The target was an acylphosphatase from Beijerinckiaceae, with this sequence: MSERALHVRVTGRVQGVNYRNFTVTAARGLAVEGWVRNCEDGSVEAALRGPGQALSDLIGIMRKGPPQGQVDDLEVRSADHGAAAEPPRDAYVF

The starting binder was an antibody Fv, with these heavy and light chains: VH: EVQLVQSGAEVKKPGSSVKVSCKASGYTFTDHNMHWVRQAPGQGLEWIGYIDPEDGKTKYAQKFQGRVTLTSDKSTSTAYMELSSLRSEDTAVYYCARALKYSNAFDVWGQGTTVTVSS VL: DIQMTQSPSSLSASVGDRVTITCRASEHVGAALSWYQQKPGKVPKLLIYNTIFEHEGVPSRFSGSGSGTDFTLTISSLQPEDVATYYCQHSWDDRITFGQGTRLEIK

Backbone model:
Amino acid sequence: MSERALHVRVTGRVQGVNYRNFTVTAARGLAVEGWVRNCEDGSVEAALRGPGQALSDLIGIMRKGPPQGQVDDLEVRSADHGAAAEPPRDAYVF
Amino acid sequence: EVQLVQSGAEVKKPGSSVKVSCKASGYTFTDHNMHWVRQAPGQGLEWIGYIDPEDGKTKYAQKFQGRVTLTSDKSTSTAYMELSSLRSEDTAVYYCARALKYSNAFDVWGQGTTVTVSS
Amino acid sequence: DIQMTQSPSSLSASVGDRVTITCRASEHVGAALSWYQQKPGKVPKLLIYNTIFEHEGVPSRFSGSGSGTDFTLTISSLQPEDVATYYCQHSWDDRITFGQGTRLEIK
């Protein structure tokens, strides 16, 4: 079990639907560290760090999203481990 | 150890039905969807449908809608697939497979049940 | 339903070769893409899920990549025991579709 770091971008009706708080709650339940924020283009992005199983579980939860939202696409790529520890000022941290 | 143990091989006539069982052990049965997949001789994998054992929700591939019924029994941790109006094209190995809790990747597969449909 | 098309349908390669198998979805499936290995006479085995995550016990020579509609399984250095048929599978929604499979042989 090795830790991985990921960057995730989510598009669709994902702002103004409680998506960031939904993500924070799920991440804390899985002991995944990182942050999530709204982007100016209407997307949501996150940087995540944790065990591969926990990260994959969180991605599955994020793909479904909160009941008020609609996820149209979710992209995942590997990220530098430091990205999850350096949240932007407007990010929700977990 | 997580295991899925399926019922034995079946030989059936066209027009009849078959019911295959899949007994789960080593995990909380209601925490994971159970999927069914078949494989005709020399062919690829074909998804049939799933059941959520917690509430009985099912979804079926369009091809099987109206002919397949998926059920489960929480008390015995057993899932069932019933396929009706059998035809020779239904000759295949039928697998049950457990999905990961938060994704639909299948991490544990039953040993398979061969169903042969012949006149 | 979302259709999954694998390329190539079959291939032969030598031990030590880098092998790539591709999978194309008819619609975006995000990162919800898994790969399975099936050796002759055996049940399928999960290799990769959510595009990039290796399942427990999978050798490090196996890796996955891609997003949206185009996905790749890579074997960095082919071994004799990797002779199998490989399947991709999407799980973007409640409906599942497998690719038609790619049969891999050793020269």

The site to keep in mind on the target had a helix, from about G52 to R63, beside strands carrying R4, L6 and D72 to S78. It mixed nonpolar side chains, such as L6, L55 and V76, with polar and charged ones, such as S56, R4 and R63. Numbering runs sequentially along each chain, and binder residues are labelled heavy or light. Every structure here was predicted, and every effect came from comparing computed interfaces, with nothing measured.

## Design 1

We begin with heavy Y102→F + light I52→S + light S91→Y + light W92→S, which scored below the start. These mutations removed a hydroxyl from CDR-H3, made CDR-L2 more polar and shifted an aromatic ring along CDR-L3. Neither this design nor the start could be placed reliably on the target, so no contact explained the difference.

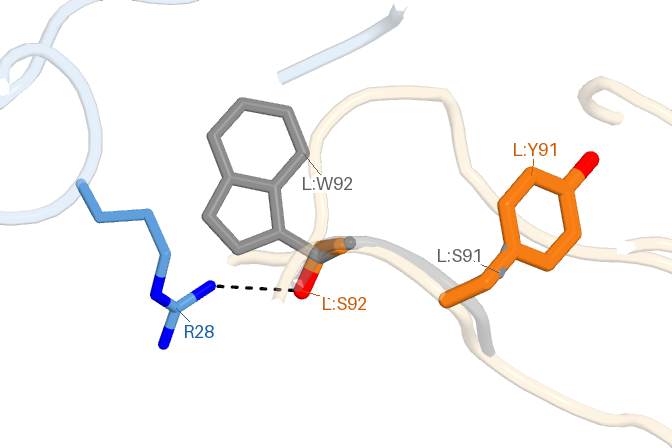
Light W92→S and S91→Y with target R28, showing old side chains in gray, new ones in orange and the target in blue. Here and below, any dashes link polar atoms that lie close in one sampled model; some don't hold up in repeat predictions, and the text doesn't count them.

## Design 2

For heavy K57→E + light A31→G + light I52→L + light W92→Y, the predicted effect was negative. One mutation reversed a charge in CDR-H2, while the others trimmed or reshaped light-chain side chains. The antibody's position remained uncertain, leaving the cause open.

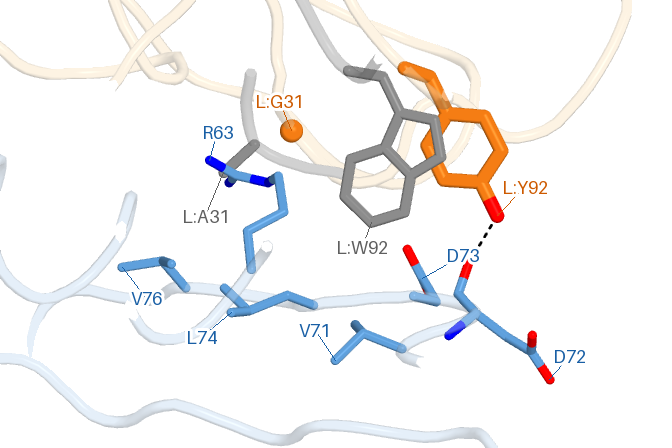
Light W92→Y and A31→G with target R63, D73, L74 and V76.

## Design 3

Heavy L100→G + light Y49→R + light I52→F + light S91→E scored below the start. It stripped a side chain from CDR-H3 and brought two charges and a phenyl ring to the light chain, without producing a dependable model of the complex.

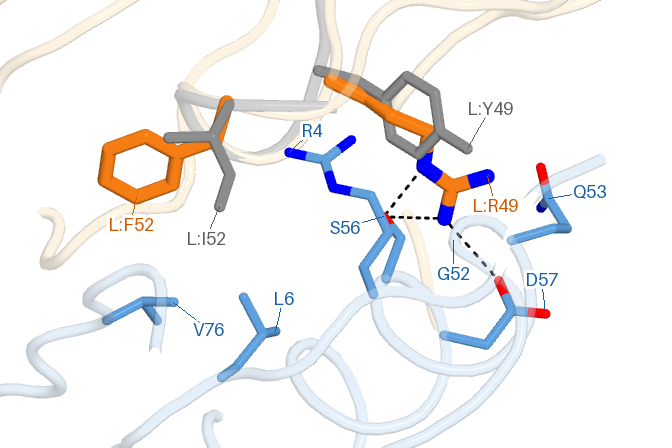
Light Y49→R and I52→F with target R4, L6, Q53 and S56.

## Design 4

Next came light H28→Y + light G30→S + light Y49→M + light F53→K, with a negative predicted effect. CDR-L1 gained two hydroxyls, and aromatic rings at light 49 and 53 became flexible side chains. There was still no settled interface to interpret.

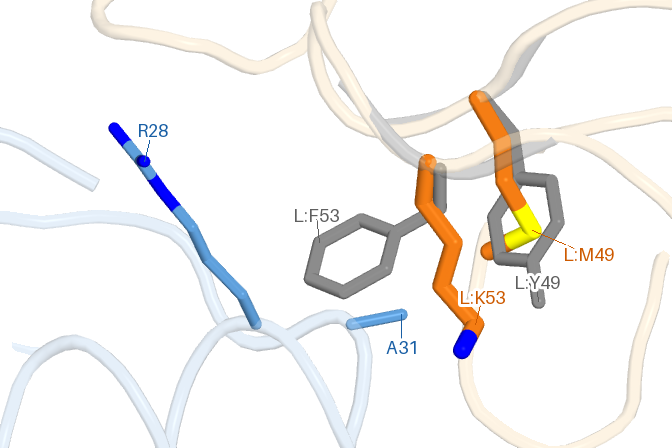
Light F53→K and Y49→M with target R28 and A31.

## Design 5

Light N50→S + light F53→E + light E54→Y + light D93→E scored below the start, which remained the best design so far. In CDR-L2, an aromatic and an acidic position effectively traded places, but the docking was too uncertain to say what that did.

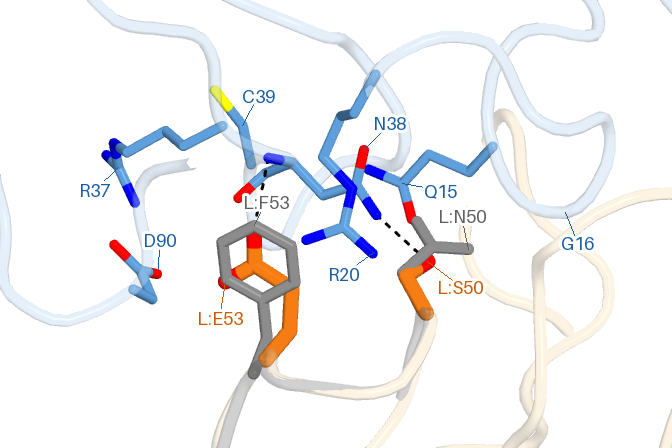
Light F53→E and N50→S with target Q15, R20, R37 and N38.

## Design 6

The single mutation light F53→L had a large positive predicted effect and gave us a new best design so far. The antibody now took up a well-defined position, with light L53, in CDR-L2, resting against target R4, L6 and S56, where strand met helix.

Here we can credit one mutation. Both side chains are hydrophobic, but leucine is smaller and branched, so it plausibly fitted a space that the flat phenyl ring could not. The designs that followed were built on it.

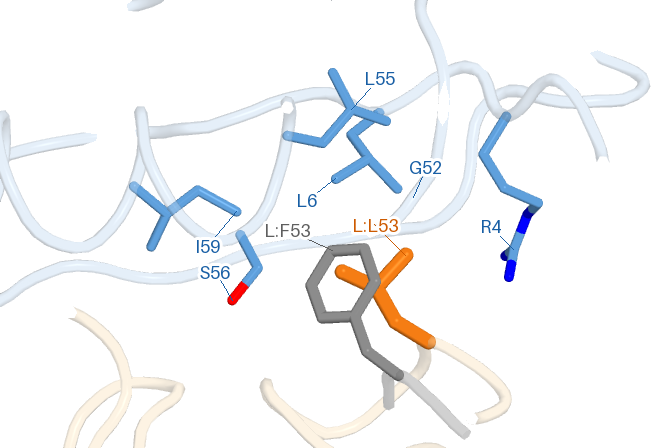
Light F53→L with target R4, L6, L55 and S56.

## Design 7

Heavy L100→M + light Y49→D + light N50→K + light I52→M scored far below design 6, and the defined docking was lost. Previously, heavy L100 had leaned on target Q53, light Y49 had hydrogen-bonded to that residue's backbone, and light N50 to target S56. Light I52 had covered target L6, V76, R77 and S78. New charges beside the helix or a poorer fit on the strands could each have been responsible.

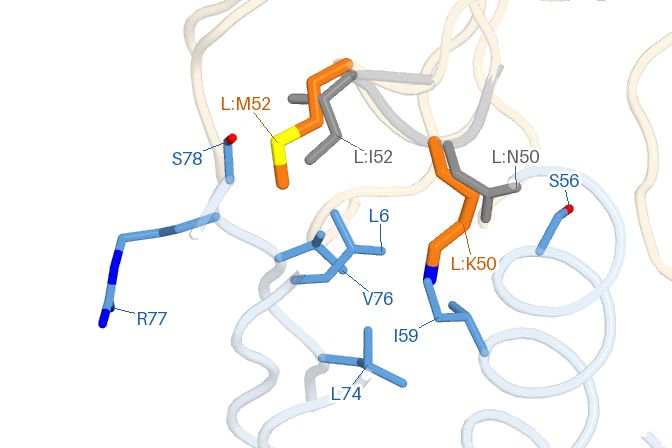
Light N50→K and I52→M with target L6, S56, I59 and V76.

## Design 8

With heavy Y102→T + light G30→I + light N50→P + light E56→Y, the predicted effect was strongly negative, and no reliable complex emerged. Heavy Y102 had lain across D57, G60 and I61 of the target helix. Glycine leaves room on a helix for a broad ring, which threonine probably could not replace. Proline also lacks the amide that light N50 had offered target S56. Light G30 and E56 had only grazed the target.

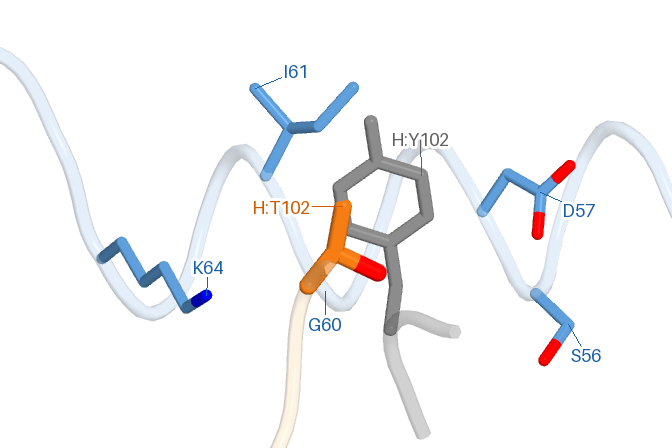
Heavy Y102→T with target D57, G60 and I61.

## Design 9

Heavy Y102→R + light G30→A + light A31→M + light I52→V fell far below design 6, with its placement unresolved. Light A31 had made a backbone-to-backbone hydrogen bond with target L74 and sat against target V76, so methionine may have been too bulky there. The lost ring at heavy 102 and the shorter side chain at light 52 were also possible causes.

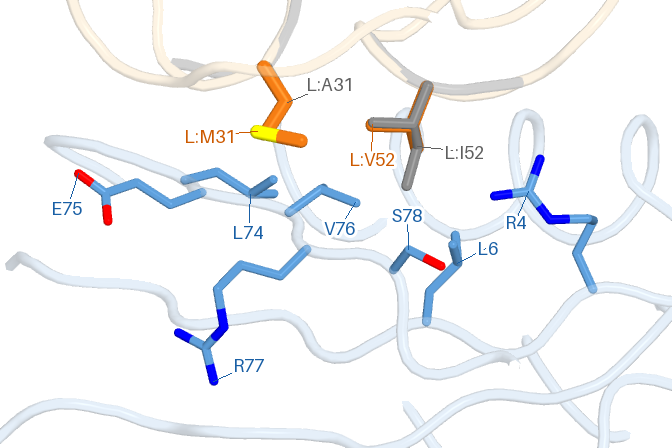
Light I52→V and A31→M with target L6, L74, V76 and R77.

## Design 10

The predicted effect of heavy L100→I + heavy Y102→K + light Y49→R + light N50→S was large and negative. All four original residues had met the target helix, between Q53 and I61, and afterwards no trustworthy arrangement remained. You might expect a lysine to suit target D57, but any such attraction failed to rescue this combination.

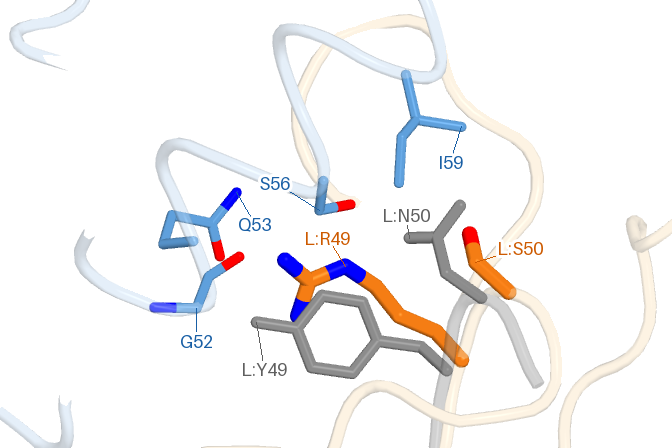
Light Y49→R and N50→S with target G52, Q53, S56 and I59.

## Design 11

At the same positions, heavy L100→I + heavy Y102→L + light Y49→E + light N50→D scored far below design 6 and could not be docked with confidence. Two acids replaced the neutral hydrogen-bonding partners of target Q53 and S56. Burying them near target D57 may have been costly, though the heavy-chain mutations could have contributed too.

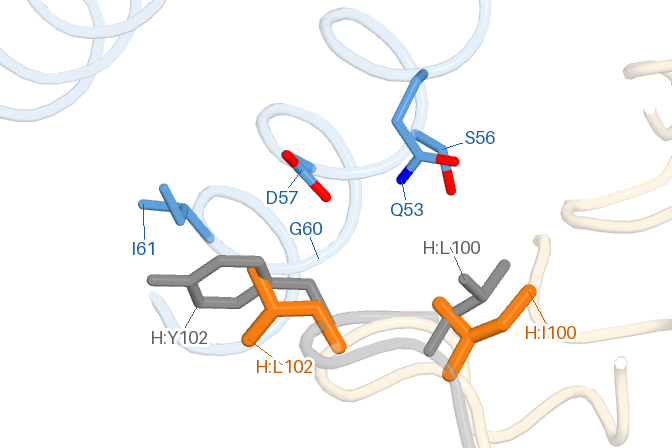
Heavy Y102→L and L100→I with target Q53, D57, G60 and I61.

## Design 12

Heavy L100→R + light A31→Y + light L53→Y + light W92→S had a strongly negative predicted effect, leaving the interface undefined. A ring returned to light 53, consistent with our idea that space there was tight. However, light 31 also grew much larger beside target V76, and light 92 lost the indole that had lain by target R63, D73 and L74.

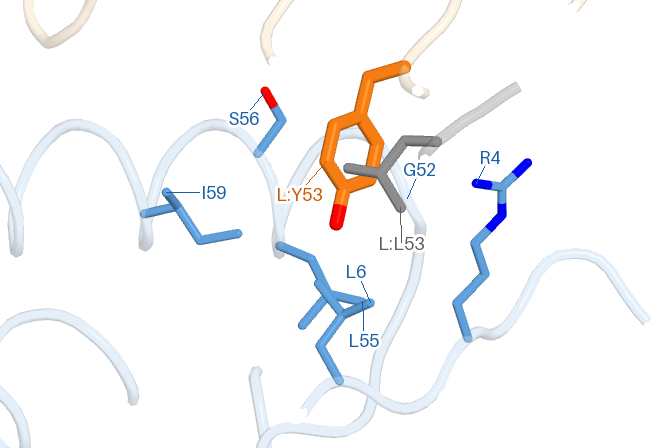
Light L53→Y with target R4, L6, L55 and S56.

## Design 13

Heavy H32→S + light G30→V + light Y49→T + light W92→Y scored above design 6, and all four mutations were carried forward. Light W92 had contacted target R63, D73 and L74, with a hydrogen bond from its backbone to that arginine. Light V30 now took over those contacts, while light Y92 only brushed target R63 and V71. A larger residue in one loop may have complemented a smaller one in its neighbor.

At light 49, in the framework, a hydrogen bond to target S56 replaced the one to the backbone of target Q53. Light A32 gained contact with target R63, and light N50 with target I59 and the S56 backbone, while light A31 lost its hydrogen bond to target L74. Heavy 32 had no lasting contact either way, and no single mutation could be credited.

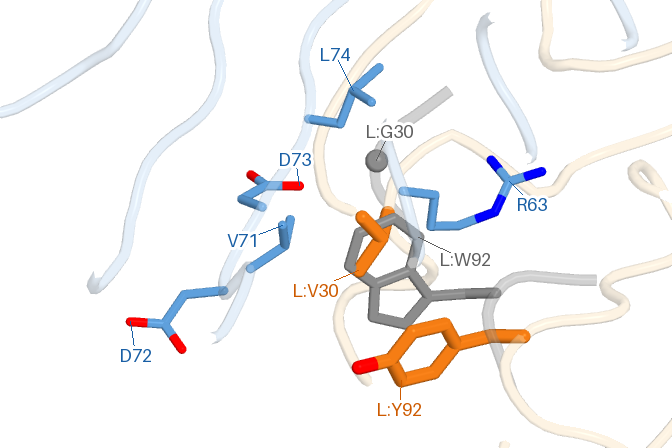
Light W92→Y and G30→V with target R63, V71, D73 and L74.

## Design 14

For heavy K57→N + heavy N104→G + light D94→G + light I96→W, the predicted effect was positive, making this the best design so far. None of these positions touched the target consistently, before or after, so the contacts did not explain the gain. The glycines might have let CDR-H3 and CDR-L3 settle differently, but that is conjecture.

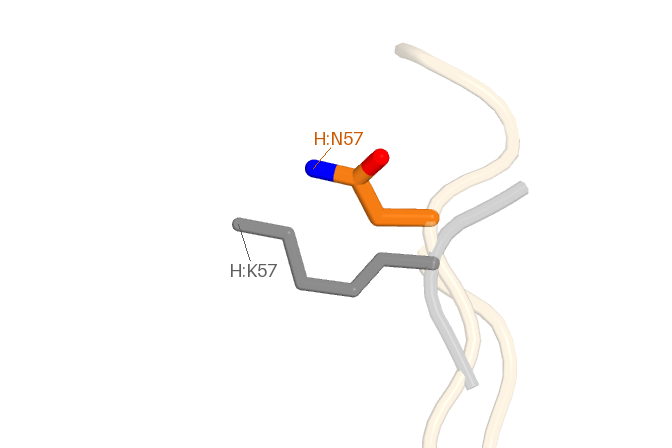
Heavy K57→N, with no target residue near enough to draw.

## Design 15

Heavy Y102→K + heavy S103→T + light A31→P + light L53→K scored far below design 14 and lost its clear position on the target. Light L53 had nestled among target R4, L6, L55 and S56, where lysine would bring a positive charge beside an arginine and two leucines. That seemed a likely penalty, alongside taking the heavy Y102 ring off the helix and constraining CDR-L1 with proline.

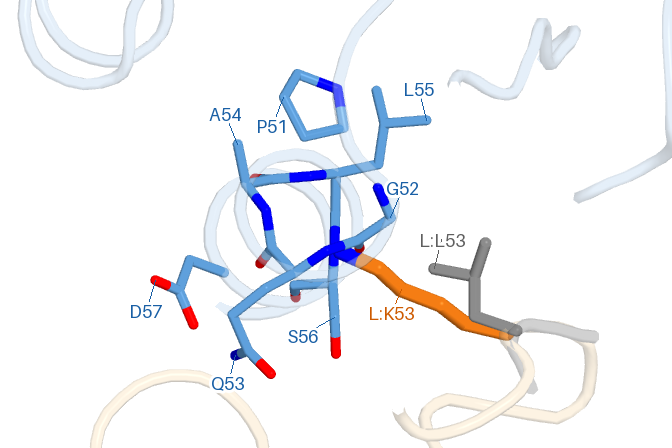
Light L53→K with target G52, Q53, L55 and S56.

## Design 16

Heavy L100→G + heavy Y102→M + light H55→Q + light E56→Q had a large negative predicted effect against design 14. The complex stayed well defined, so we could see what changed. Heavy M102 kept target I61 but gave up D57 and G60, suggesting that a slim chain could not cover what the ring had.

Heavy 100 and light 55 lost their glancing contacts with target Q53. Hydrogen bonds disappeared from light 56 to the backbone of target M1, and from light T49 to target S56. A new contact between light S67 and target E75 did not compensate.

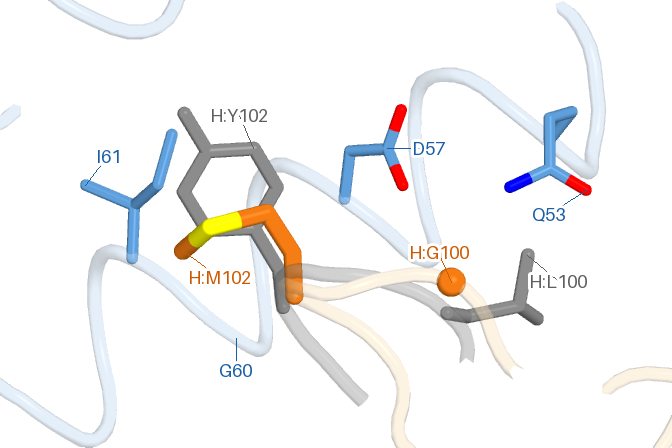
Heavy Y102→M and L100→G with target Q53, D57, G60 and I61.

## What the predictions favored

Design 14 was the best overall and scored far above the start, combining the mutations of designs 6, 13 and 14.

Its sequences were: VH: EVQLVQSGAEVKKPGSSVKVSCKASGYTFTDSNMHWVRQAPGQGLEWIGYIDPEDGNTKYAQKFQGRVTLTSDKSTSTAYMELSSLRSEDTAVYYCARALKYSGAFDVWGQGTTVTVSS VL: DIQMTQSPSSLSASVGDRVTITCRASEHVVAALSWYQQKPGKVPKLLITNTILEHEGVPSRFSGSGSGTDFTLTISSLQPEDVATYYCQHSYDGRWTFGQGTRLEIK

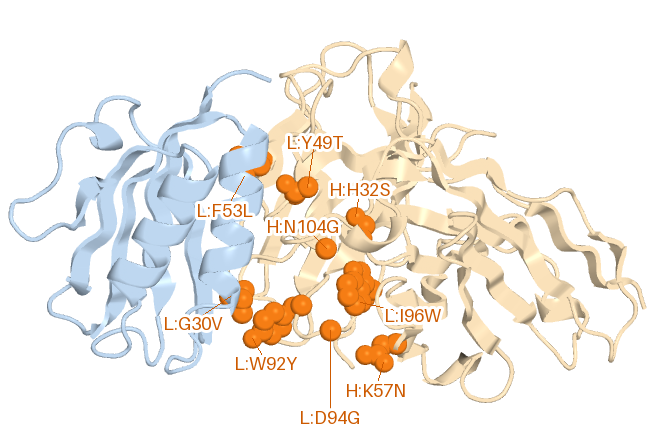
The whole final complex, with the target in pale blue, the binder in pale orange and side chains that differ from the start as orange spheres.

So what did this target want? The predictions favored an interface carried mostly by the light chain, centered on branched, nonpolar side chains. Light L53, the only mutation tested alone, sat among target R4, L6, L55 and S56, and light I52 lay against target L6, V76 and R77. From the heavy chain, Y102 spread a broad ring over target D57, G60 and I61.

Around that core, the favored residues were compact and neutral. Light T49 and N50 hydrogen-bonded to target S56, and light V30, A32 and N50 joined the larger light Y92 around target R63. Further out, light E54 formed a salt bridge with target R4, while light H28 and E56 hydrogen-bonded to target D73 and the M1 backbone, respectively.

The warnings are less certain, because most came from combined mutations. Still, the predictions favored avoiding rings or charges at light 53, charges at light 49 and 50, and bulk or proline at light 31, and keeping both light I52 and heavy Y102.